The binder covered a surface of the SMI1/KNR4 family protein from Wohlfahrtiimonas chitiniclastica in which strands bearing aromatic, aliphatic and acidic side chains were bordered by loops and a helix near the C terminus. An 87-residue minibinder, it met this surface with its first and third helices. All structures and binding effects described here were computed rather than measured.

Target sequence: MDKLLKIIKDNDAVIRPASELELEIEMFRKDLGINFSGEYEKYLSNLGSVRFGSCETYGFDVNEGSFLKLLNLYRDLSNHEEYPHSAVPLMKFDDDSYYLYDNHSEMILEWFTYEGGVASTLHEDIEEFIIKNLFNQKID

Starting binder: MRERIHEAKEEVHAQLRELTRKVQLGQGDPAELLRKLEERYPQFVERFQALYEAAETDADRAAVAKVWRGVAHRMGRIREMIEARLQ

The two are predicted to dock like this:
């Protein structure tokens, strides 16, 4: 995480780390059957969400509106027939196009509302994804 | 066959993802990006047509057609993004 935090600072990107996640984690587990991976919980606690320029990752912030936005988005997207149900939205990149984080596989998925199922899999973790896709920088 | 279809889907979407990233980050000349997209289009058509013709079952042919429809739709979206920057 140290490399990503330096990039965030150097670019004056905005983060909103979540300080208390227990209720939100329980709501996803109890109401939706989703168990967050350790990686996703670390993302939420250290970053919460990342905004840079016109791009923003989804997550929890200190503001109740942002949590309800993620929950409502998950509910809307997961109604599609072939949605990978262990995955949560991570970033929208077009009107009908999303990167999802799959808590089961711990990988980033490209998913489109118009395509039957996952379009492709990025073999990247959350840190690698954000560095490459939000900040357009190389890993290592 | 299904592994070949999956491989093509992954490879083509990876190429389209790189182009999408450049457009959205404001990188590169939009006219050059549009030219690249137009060069890729017939290559992808040929690739998926070859898969369609090689398929031995109706189920495999339907799978190829489904993947192609998604790819074609994505290319149309990318073209729209590029054209918006040209105007």
């Amino acid at each position: 995480m140290d490399k990503l935090l330096k990039i965030i600072k150097d670019n004056d990107a905005v983060i909103r780390p979540a300080s208390e996640l227990e209720l939100e984690i329980e709501m996803f587990r109890k109401d939706l059957g989703i168990n967050f991976s350790g990686e996703y919980e670390k993302y939420l606690s250290n970053l919460g969400s990342v905004r840079f320029g016109s791009c923003e990752t989804y997550g929890f912030d200190v503001n109740e509106g942002s949590f309800l936005k993620l929950l409502n988005l998950y509910r809307d997207l997961s109604n599609h027939e072939e949605y990978p149900h262990s995955a949560v939205p991570l970033m929208k990149f077009d009107d009908d196009s999303y990167y999802l984080y799959d808590n089961h596989s711990e990988m980033i998925l490209e998913w489109f509302t118009y395509e039957g199922g996952v379009a492709s899999t990025l073999h990247e973790d959350i840190e690698e994804f954000i560095i490459k896709n939000l900040f357009n920088q190389k890993i290592d | 066959m299904r592994e070949r279809i999956h491989e093509a889907k992954e490879e083509v979407h990876a190429q389209l993802r790189e182009l999408t990233r450049k457009v959205q980050l404001g990188q590169g000349d939009p006219a050059e990006l549009l030219r690249k997209l137009e060069e890729r289009y017939p290559q992808f058509v040929e690739r998926f047509q070859a898969l369609y013709e090689a398929a031995e079952t109706d189920a495999d042919r339907a799978a190829v057609a489904k993947v192609w429809r998604g790819v074609a739709h994505r290319m149309g979206r990318i073209r729209e993004m590029i054209e918006a920057r040209l105007q």

Each mutant was built from and compared with the best design so far, termed the reference. Mutations were carried forward only where stated.

## Mutant 1: R21S

For R21S, the predicted binding verdict was strongly unfavorable. In helix 1, R21 had hydrogen-bonded to target N133, whereas the mutant could not be placed reliably on the target. Serine was probably too short to span that gap.

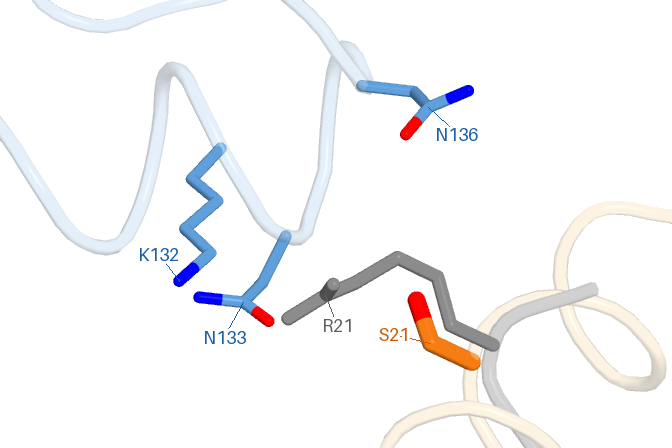
R21S near target K132, N133 and N136, with the old side chain in gray, the new one in orange and target residues in blue. Only one of the repeated predictions is pictured each time, with dashes for its possible hydrogen bonds; the description keeps to bonds found in a majority of the models.

## Mutant 2: R17L and Q27V

The mutant combining R17->L and Q27->V was classified as affinity-reducing in the prediction. In helix 1, R17 had formed a salt bridge with target E110, hydrogen-bonded to S120 and rested against L122, while the binder's loop residue Q27 had hydrogen-bonded to target N136. Neither aliphatic replacement could supply such polar bonds, and no dependable complex emerged. The two effects were not separable.

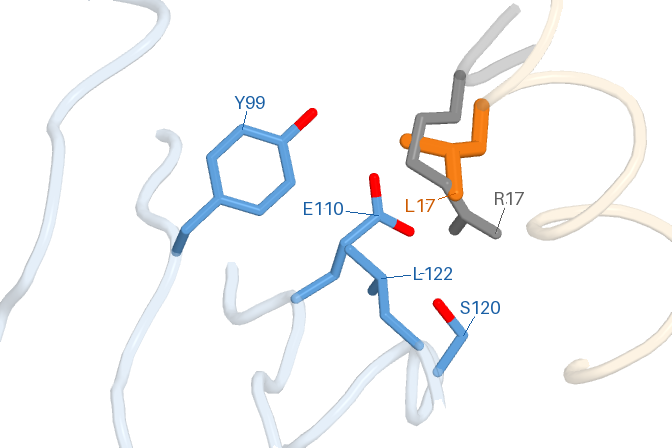
R17->L beside target Y99, E110, S120 and L122.

## Mutant 3: K9Y

Carrying K9->Y, the design was predicted to be a far weaker binder than the reference. In helix 1, K9 had donated a hydrogen bond to the backbone of target V118. The mutant's position was uncertain, perhaps because a rigid ring could not reach that backbone as flexible lysine had.

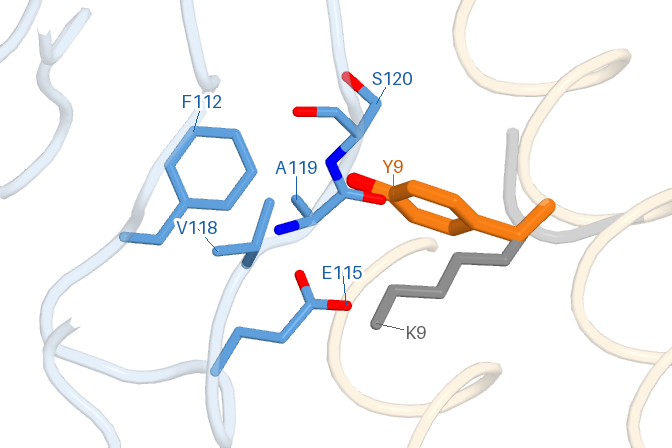
K9->Y, superposed on the earlier pose, with target F112, E115, V118, A119 and S120.

## Mutant 4: L25F

Once L25->F was made, the modelled interaction with the target was greatly strengthened. Leucine at this helix 1 position had packed only against target N136, whereas phenylalanine also covered N133 and L134 of the target helix. The broader packing apparently outweighed the loss of contact between binder T20 and target F93. This mutant became the reference.

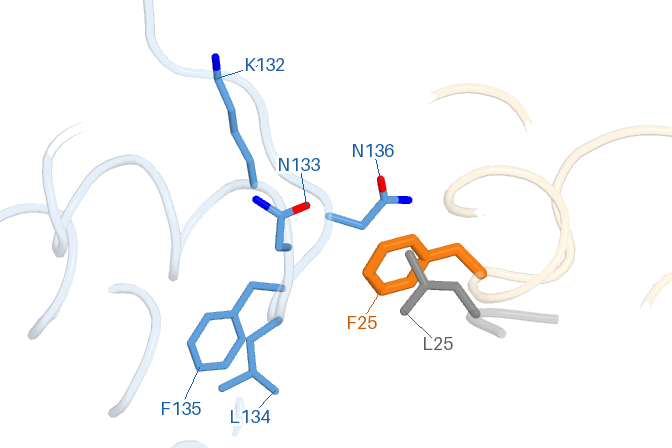
L25->F against target residues K132 to N136.

## Mutant 5: R21G and K66I

The binder was altered by R21->G and K66->I, and its predicted grip was thereby greatly loosened. In the reference, R21 hydrogen-bonded to target N136 and the K132 backbone, and K66 in helix 3 paired with target E82. Glycine held no lasting contact, and isoleucine met target L109 with the binder in a different pose. Either polar loss could have prompted the shift.

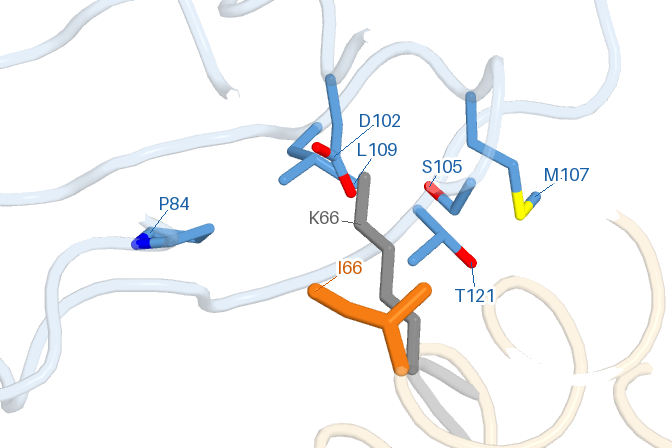
K66->I, with the old binder superposed on the new pose, near target P84, M107, L109 and T121.

## Mutant 6: R21E

With R21->E in place, predicted binding fell sharply, and no reliable arrangement was found. Glutamate could not replace arginine as a hydrogen-bond donor to target K132 and N136, and its negative charge may also have suited this acidic target poorly.

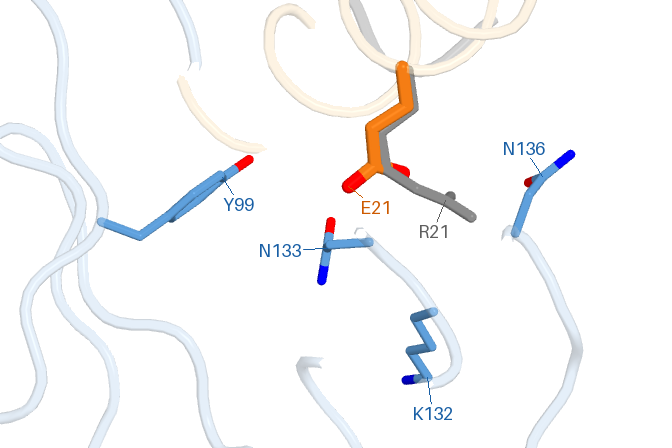
R21->E, superposed on the earlier pose, with target Y99, K132, N133 and N136.

## Mutant 7: F25N

For F25->N, the computed verdict on binding was highly unfavorable. The ring had lain across target N133, L134 and N136, and without it the complex was poorly defined. Although asparagines lined this patch, it seemed to call for a broad nonpolar partner.

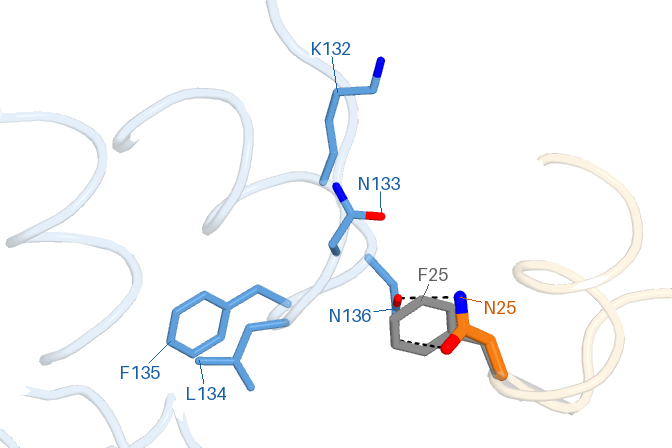
F25->N beside target residues K132 to N136.

## Mutant 8: Q27L

The Q27->L mutant was classified as affinity-neutral by prediction. In the reference, this loop glutamine only grazed target N136, and leucine did likewise, suggesting that the position now contributed little.

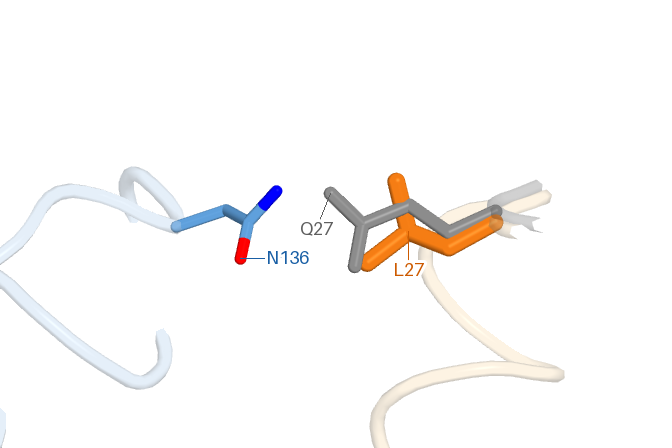
Q27->L near target N136.

## Mutant 9: R21H and R77N

Carrying R21->H and R77->N, the design was expected to bind more strongly than the reference. Binder H21 kept the hydrogen bond to target N136 but not that to the K132 backbone. In helix 3, position 77 exchanged a salt bridge with target D94 for a hydrogen bond to D96. Binder R17 also ceased packing against target Y99. These contacts did not readily explain the gain, and neither mutation could be credited alone. Both were carried forward.

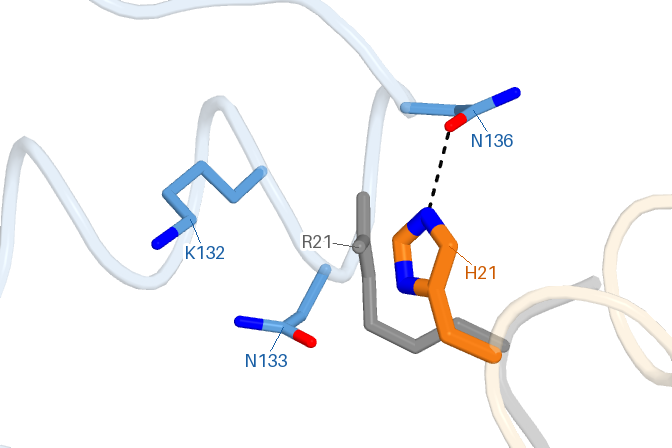
R21->H with target K132, N133 and N136.

## Mutant 10: A72L

Once A72->L was made, the predicted interaction was preserved at about the reference level. Neither side chain at this helix 3 position engaged the target consistently, so the added bulk presumably lay outside the interface.

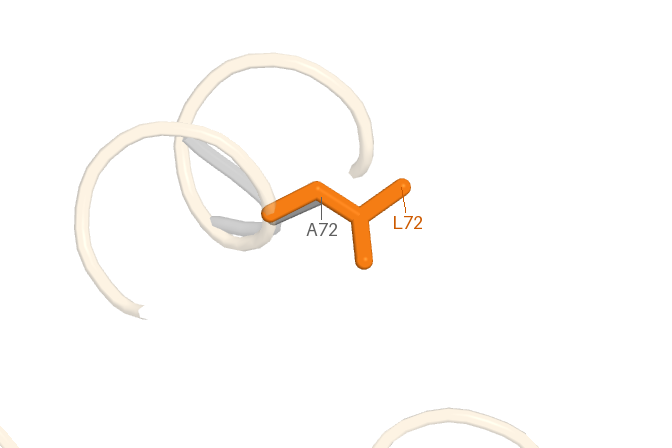
A72->L, with no target residue near enough to be drawn.

## Mutant 11: R74H

The binder was altered by R74->H, which markedly loosened its modelled hold on the target. From helix 3, R74 had formed a salt bridge with target E110 and leaned against F112. Histidine, shorter and mostly uncharged, probably could not maintain that pairing, and no binding mode could be assigned with confidence.

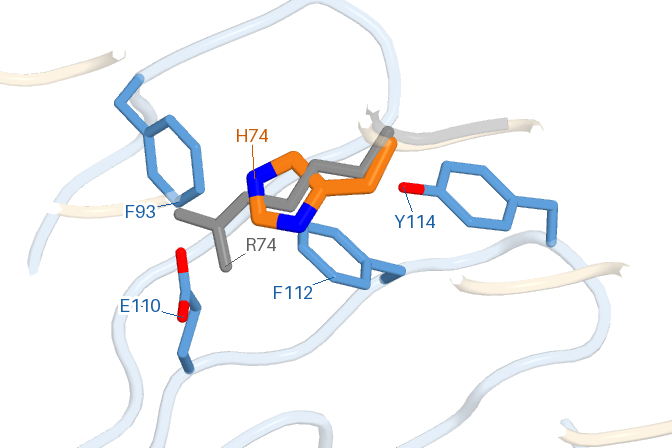
R74->H among target F93, E110, F112 and Y114.

## Mutant 12: H13I and R17V

With H13->I and R17->V in place, computed binding dropped steeply. On successive turns of helix 1, H13 had contacted target A119, and R17 had engaged target E110, S120 and L122. The mutant lacked a credible placement. Loss of the salt bridge was one plausible cause, and the low helix propensity of both β-branched replacements was another.

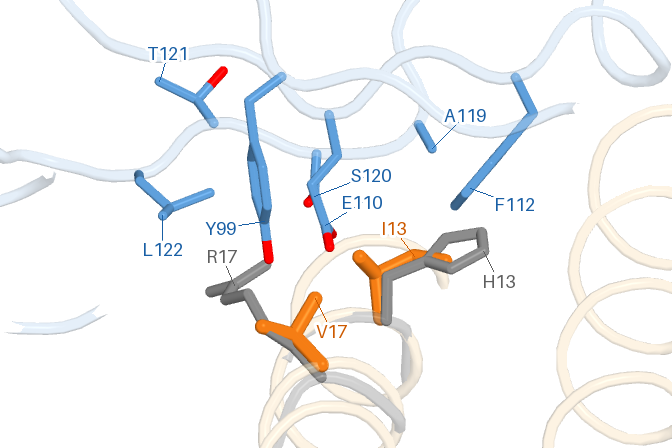
H13->I and R17->V, superposed on the earlier pose, near target E110, F112, A119, S120 and L122.

## Mutant 13: Q24G and F25L

For Q24->G together with F25->L, the predicted verdict was strongly unfavorable. Glycine removed the hydrogen bond from Q24, in helix 1, to the backbone of target F93. Leucine retained target N136 but gave up N133 and L134, and binder H21 lost its bond to target N136. This mutant alone could not apportion the damage.

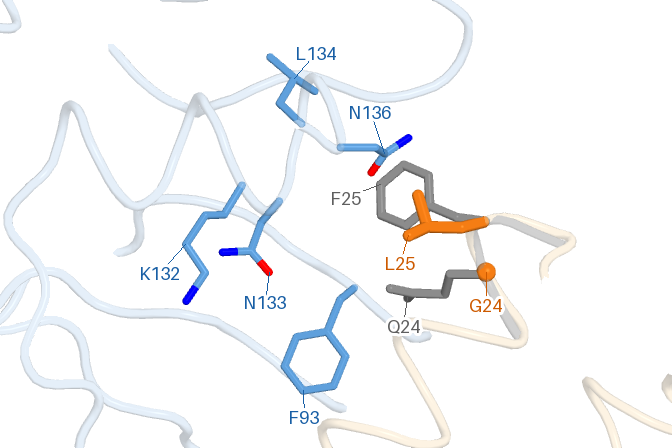
Q24->G and F25->L with target F93, K132, N133, L134 and N136.

## Mutant 14: F25L

The single mutant F25->L was classified as strongly affinity-reducing in the model. Packing again shrank to target N136, and binder H21 again lost its hydrogen bond. Removing the ring was thus sufficient for a large decline, suggesting that it both covered the target helix and helped to position the histidine.

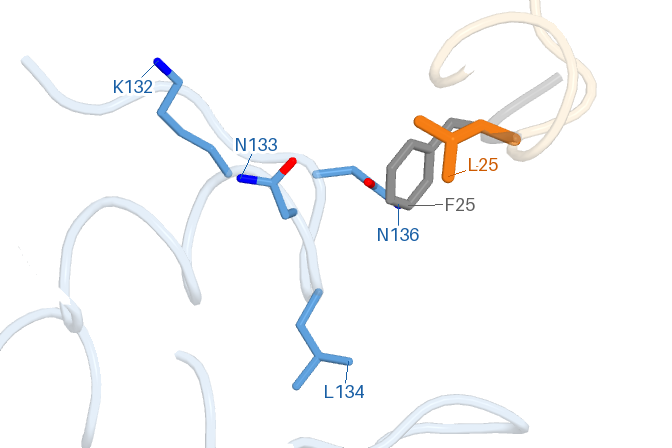
F25->L beside target K132, N133, L134 and N136.

## Mutant 15: R17S

Carrying R17->S, the binder was predicted to be much weaker than the reference. Arginine's contacts with target E110, S120 and L122 gave way to an unresolved complex. Serine, though polar, fared poorly as the nonpolar replacements had, which pointed to a need for length and positive charge.

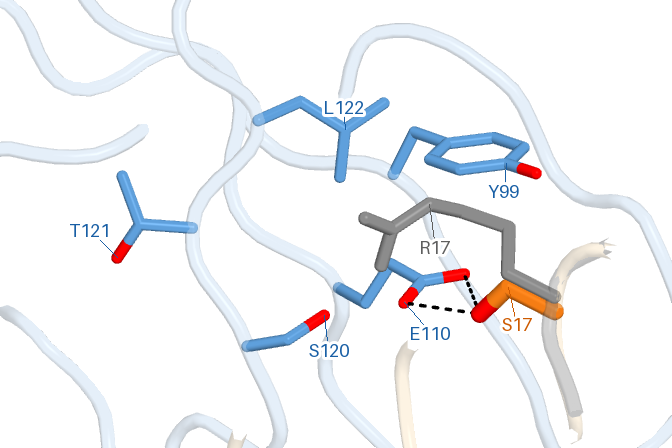
R17->S with target Y99, E110, S120, T121 and L122.

## Mutant 16: Q24R

Once Q24->R was made, the computed interaction was strengthened. Glutamine had hydrogen-bonded to the backbone of target F93. Arginine instead lay against F93 and bonded to the backbone of target N133, its length apparently allowing it to link a strand and the helix of the target. This mutant became the reference.

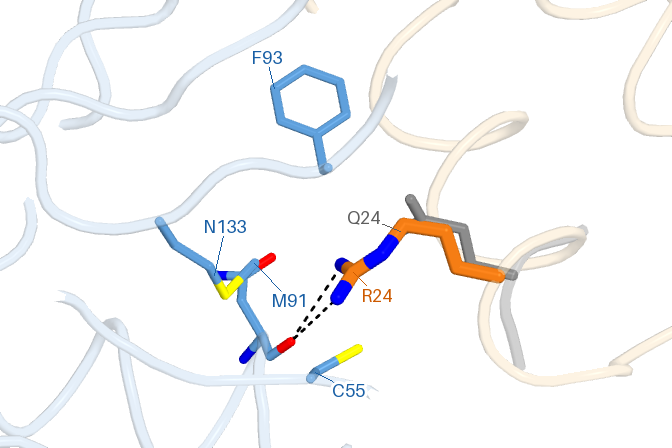
Q24->R among target C55, M91, F93 and N133.

## Mutant 17: H21N and R74W

The binder was altered by H21->N and R74->W, and its expected grip was severely loosened. Binder H21 had touched target K132 and bonded to N136, while binder R74 had engaged target E110 and F112. No trustworthy pose remained. Tryptophan could not form the salt bridge, and asparagine may have lacked reach, but their contributions were not separated.

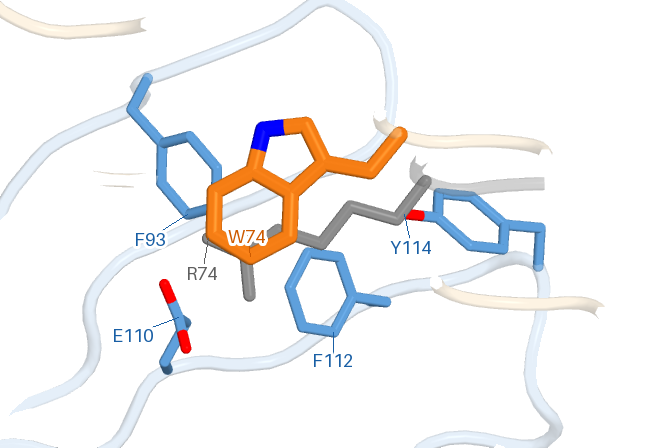
R74->W near target F93, E110, F112 and Y114.

## Mutant 18: R17I and V67A

With R17->I and V67->A in place, predicted binding fell substantially. Isoleucine merely brushed target E110, S120 and L122, and alanine in helix 3 lost valine's marginal contact with target E115. Binder K9 gained a salt bridge to target E115, while binder K66 lost its own to target E82. Removal of R17 seemed the likelier cause, given the serine result.

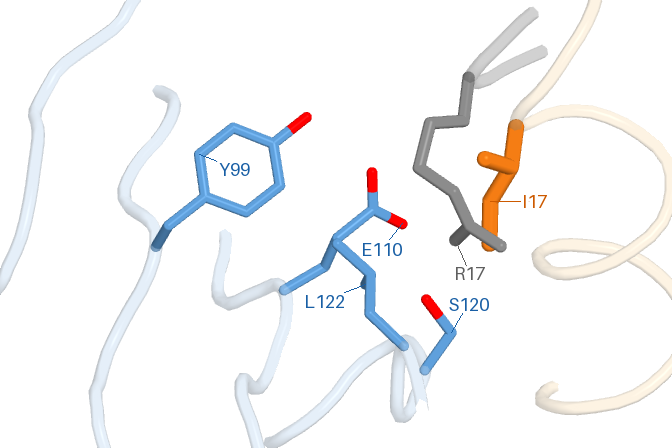
R17->I beside target Y99, E110, S120 and L122.

## Mutant 19: R17H and R74N

For R17->H with R74->N, the modelled binding verdict was highly unfavorable. Histidine hydrogen-bonded to target Y99 and packed against it and L122, and asparagine stayed against target F112, but neither paired with target E110. New contacts from binder H13 to target F112 and E115, and from binder H21 to target N133, apparently could not compensate for the lost salt bridges.

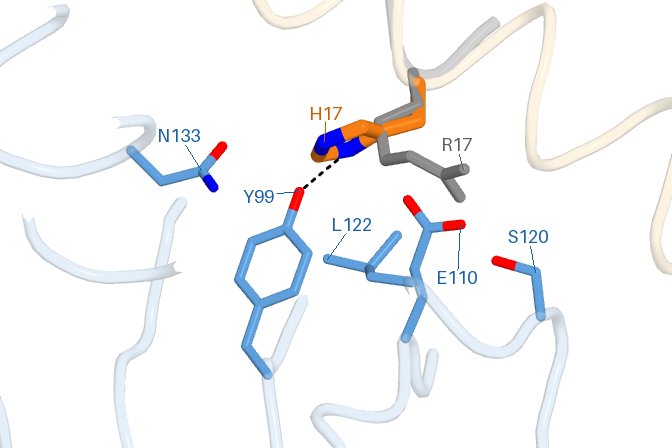
R17->H with target Y99, E110, S120, L122 and N133.

## Final design and target preferences

The best design was mutant 16, which carried R21->H, Q24->R, L25->F and R77->N. It was predicted to bind far better than the starting binder, through a confidently modelled interface.

Final binder: MRERIHEAKEEVHAQLRELTHKVRFGQGDPAELLRKLEERYPQFVERFQALYEAAETDADRAAVAKVWRGVAHRMGNIREMIEARLQ

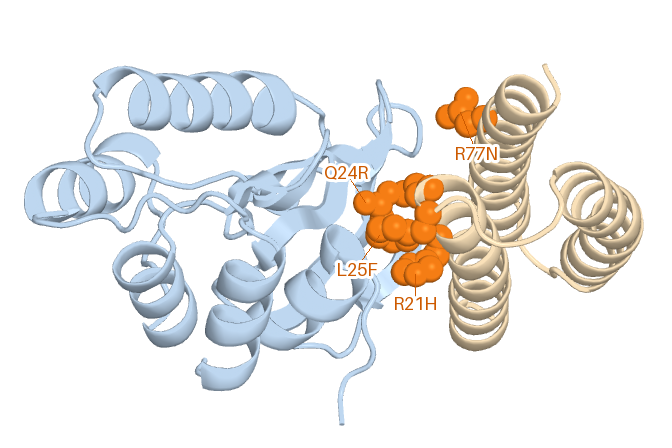
The final complex, with the target in pale blue, the binder in pale orange and side chains differing from the start as orange spheres.

The predictions favored arginines at binder positions 17 and 74, both paired with target E110 and packed against target L122 and F112, respectively. At the target helix, they favored phenylalanine at binder position 25, a long arginine at 24 spanning target F93 and N133, and a sizeable hydrogen-bond donor at 21, either arginine or histidine (the latter tested only alongside N77). Lysine was preferred to tyrosine at binder position 9, while positions 27 and 72 tolerated leucine without benefit. The changes predicted to be worth avoiding were replacement of either arginine facing target E110, a small or acidic residue at binder position 21, and a smaller side chain in place of the ring at 25.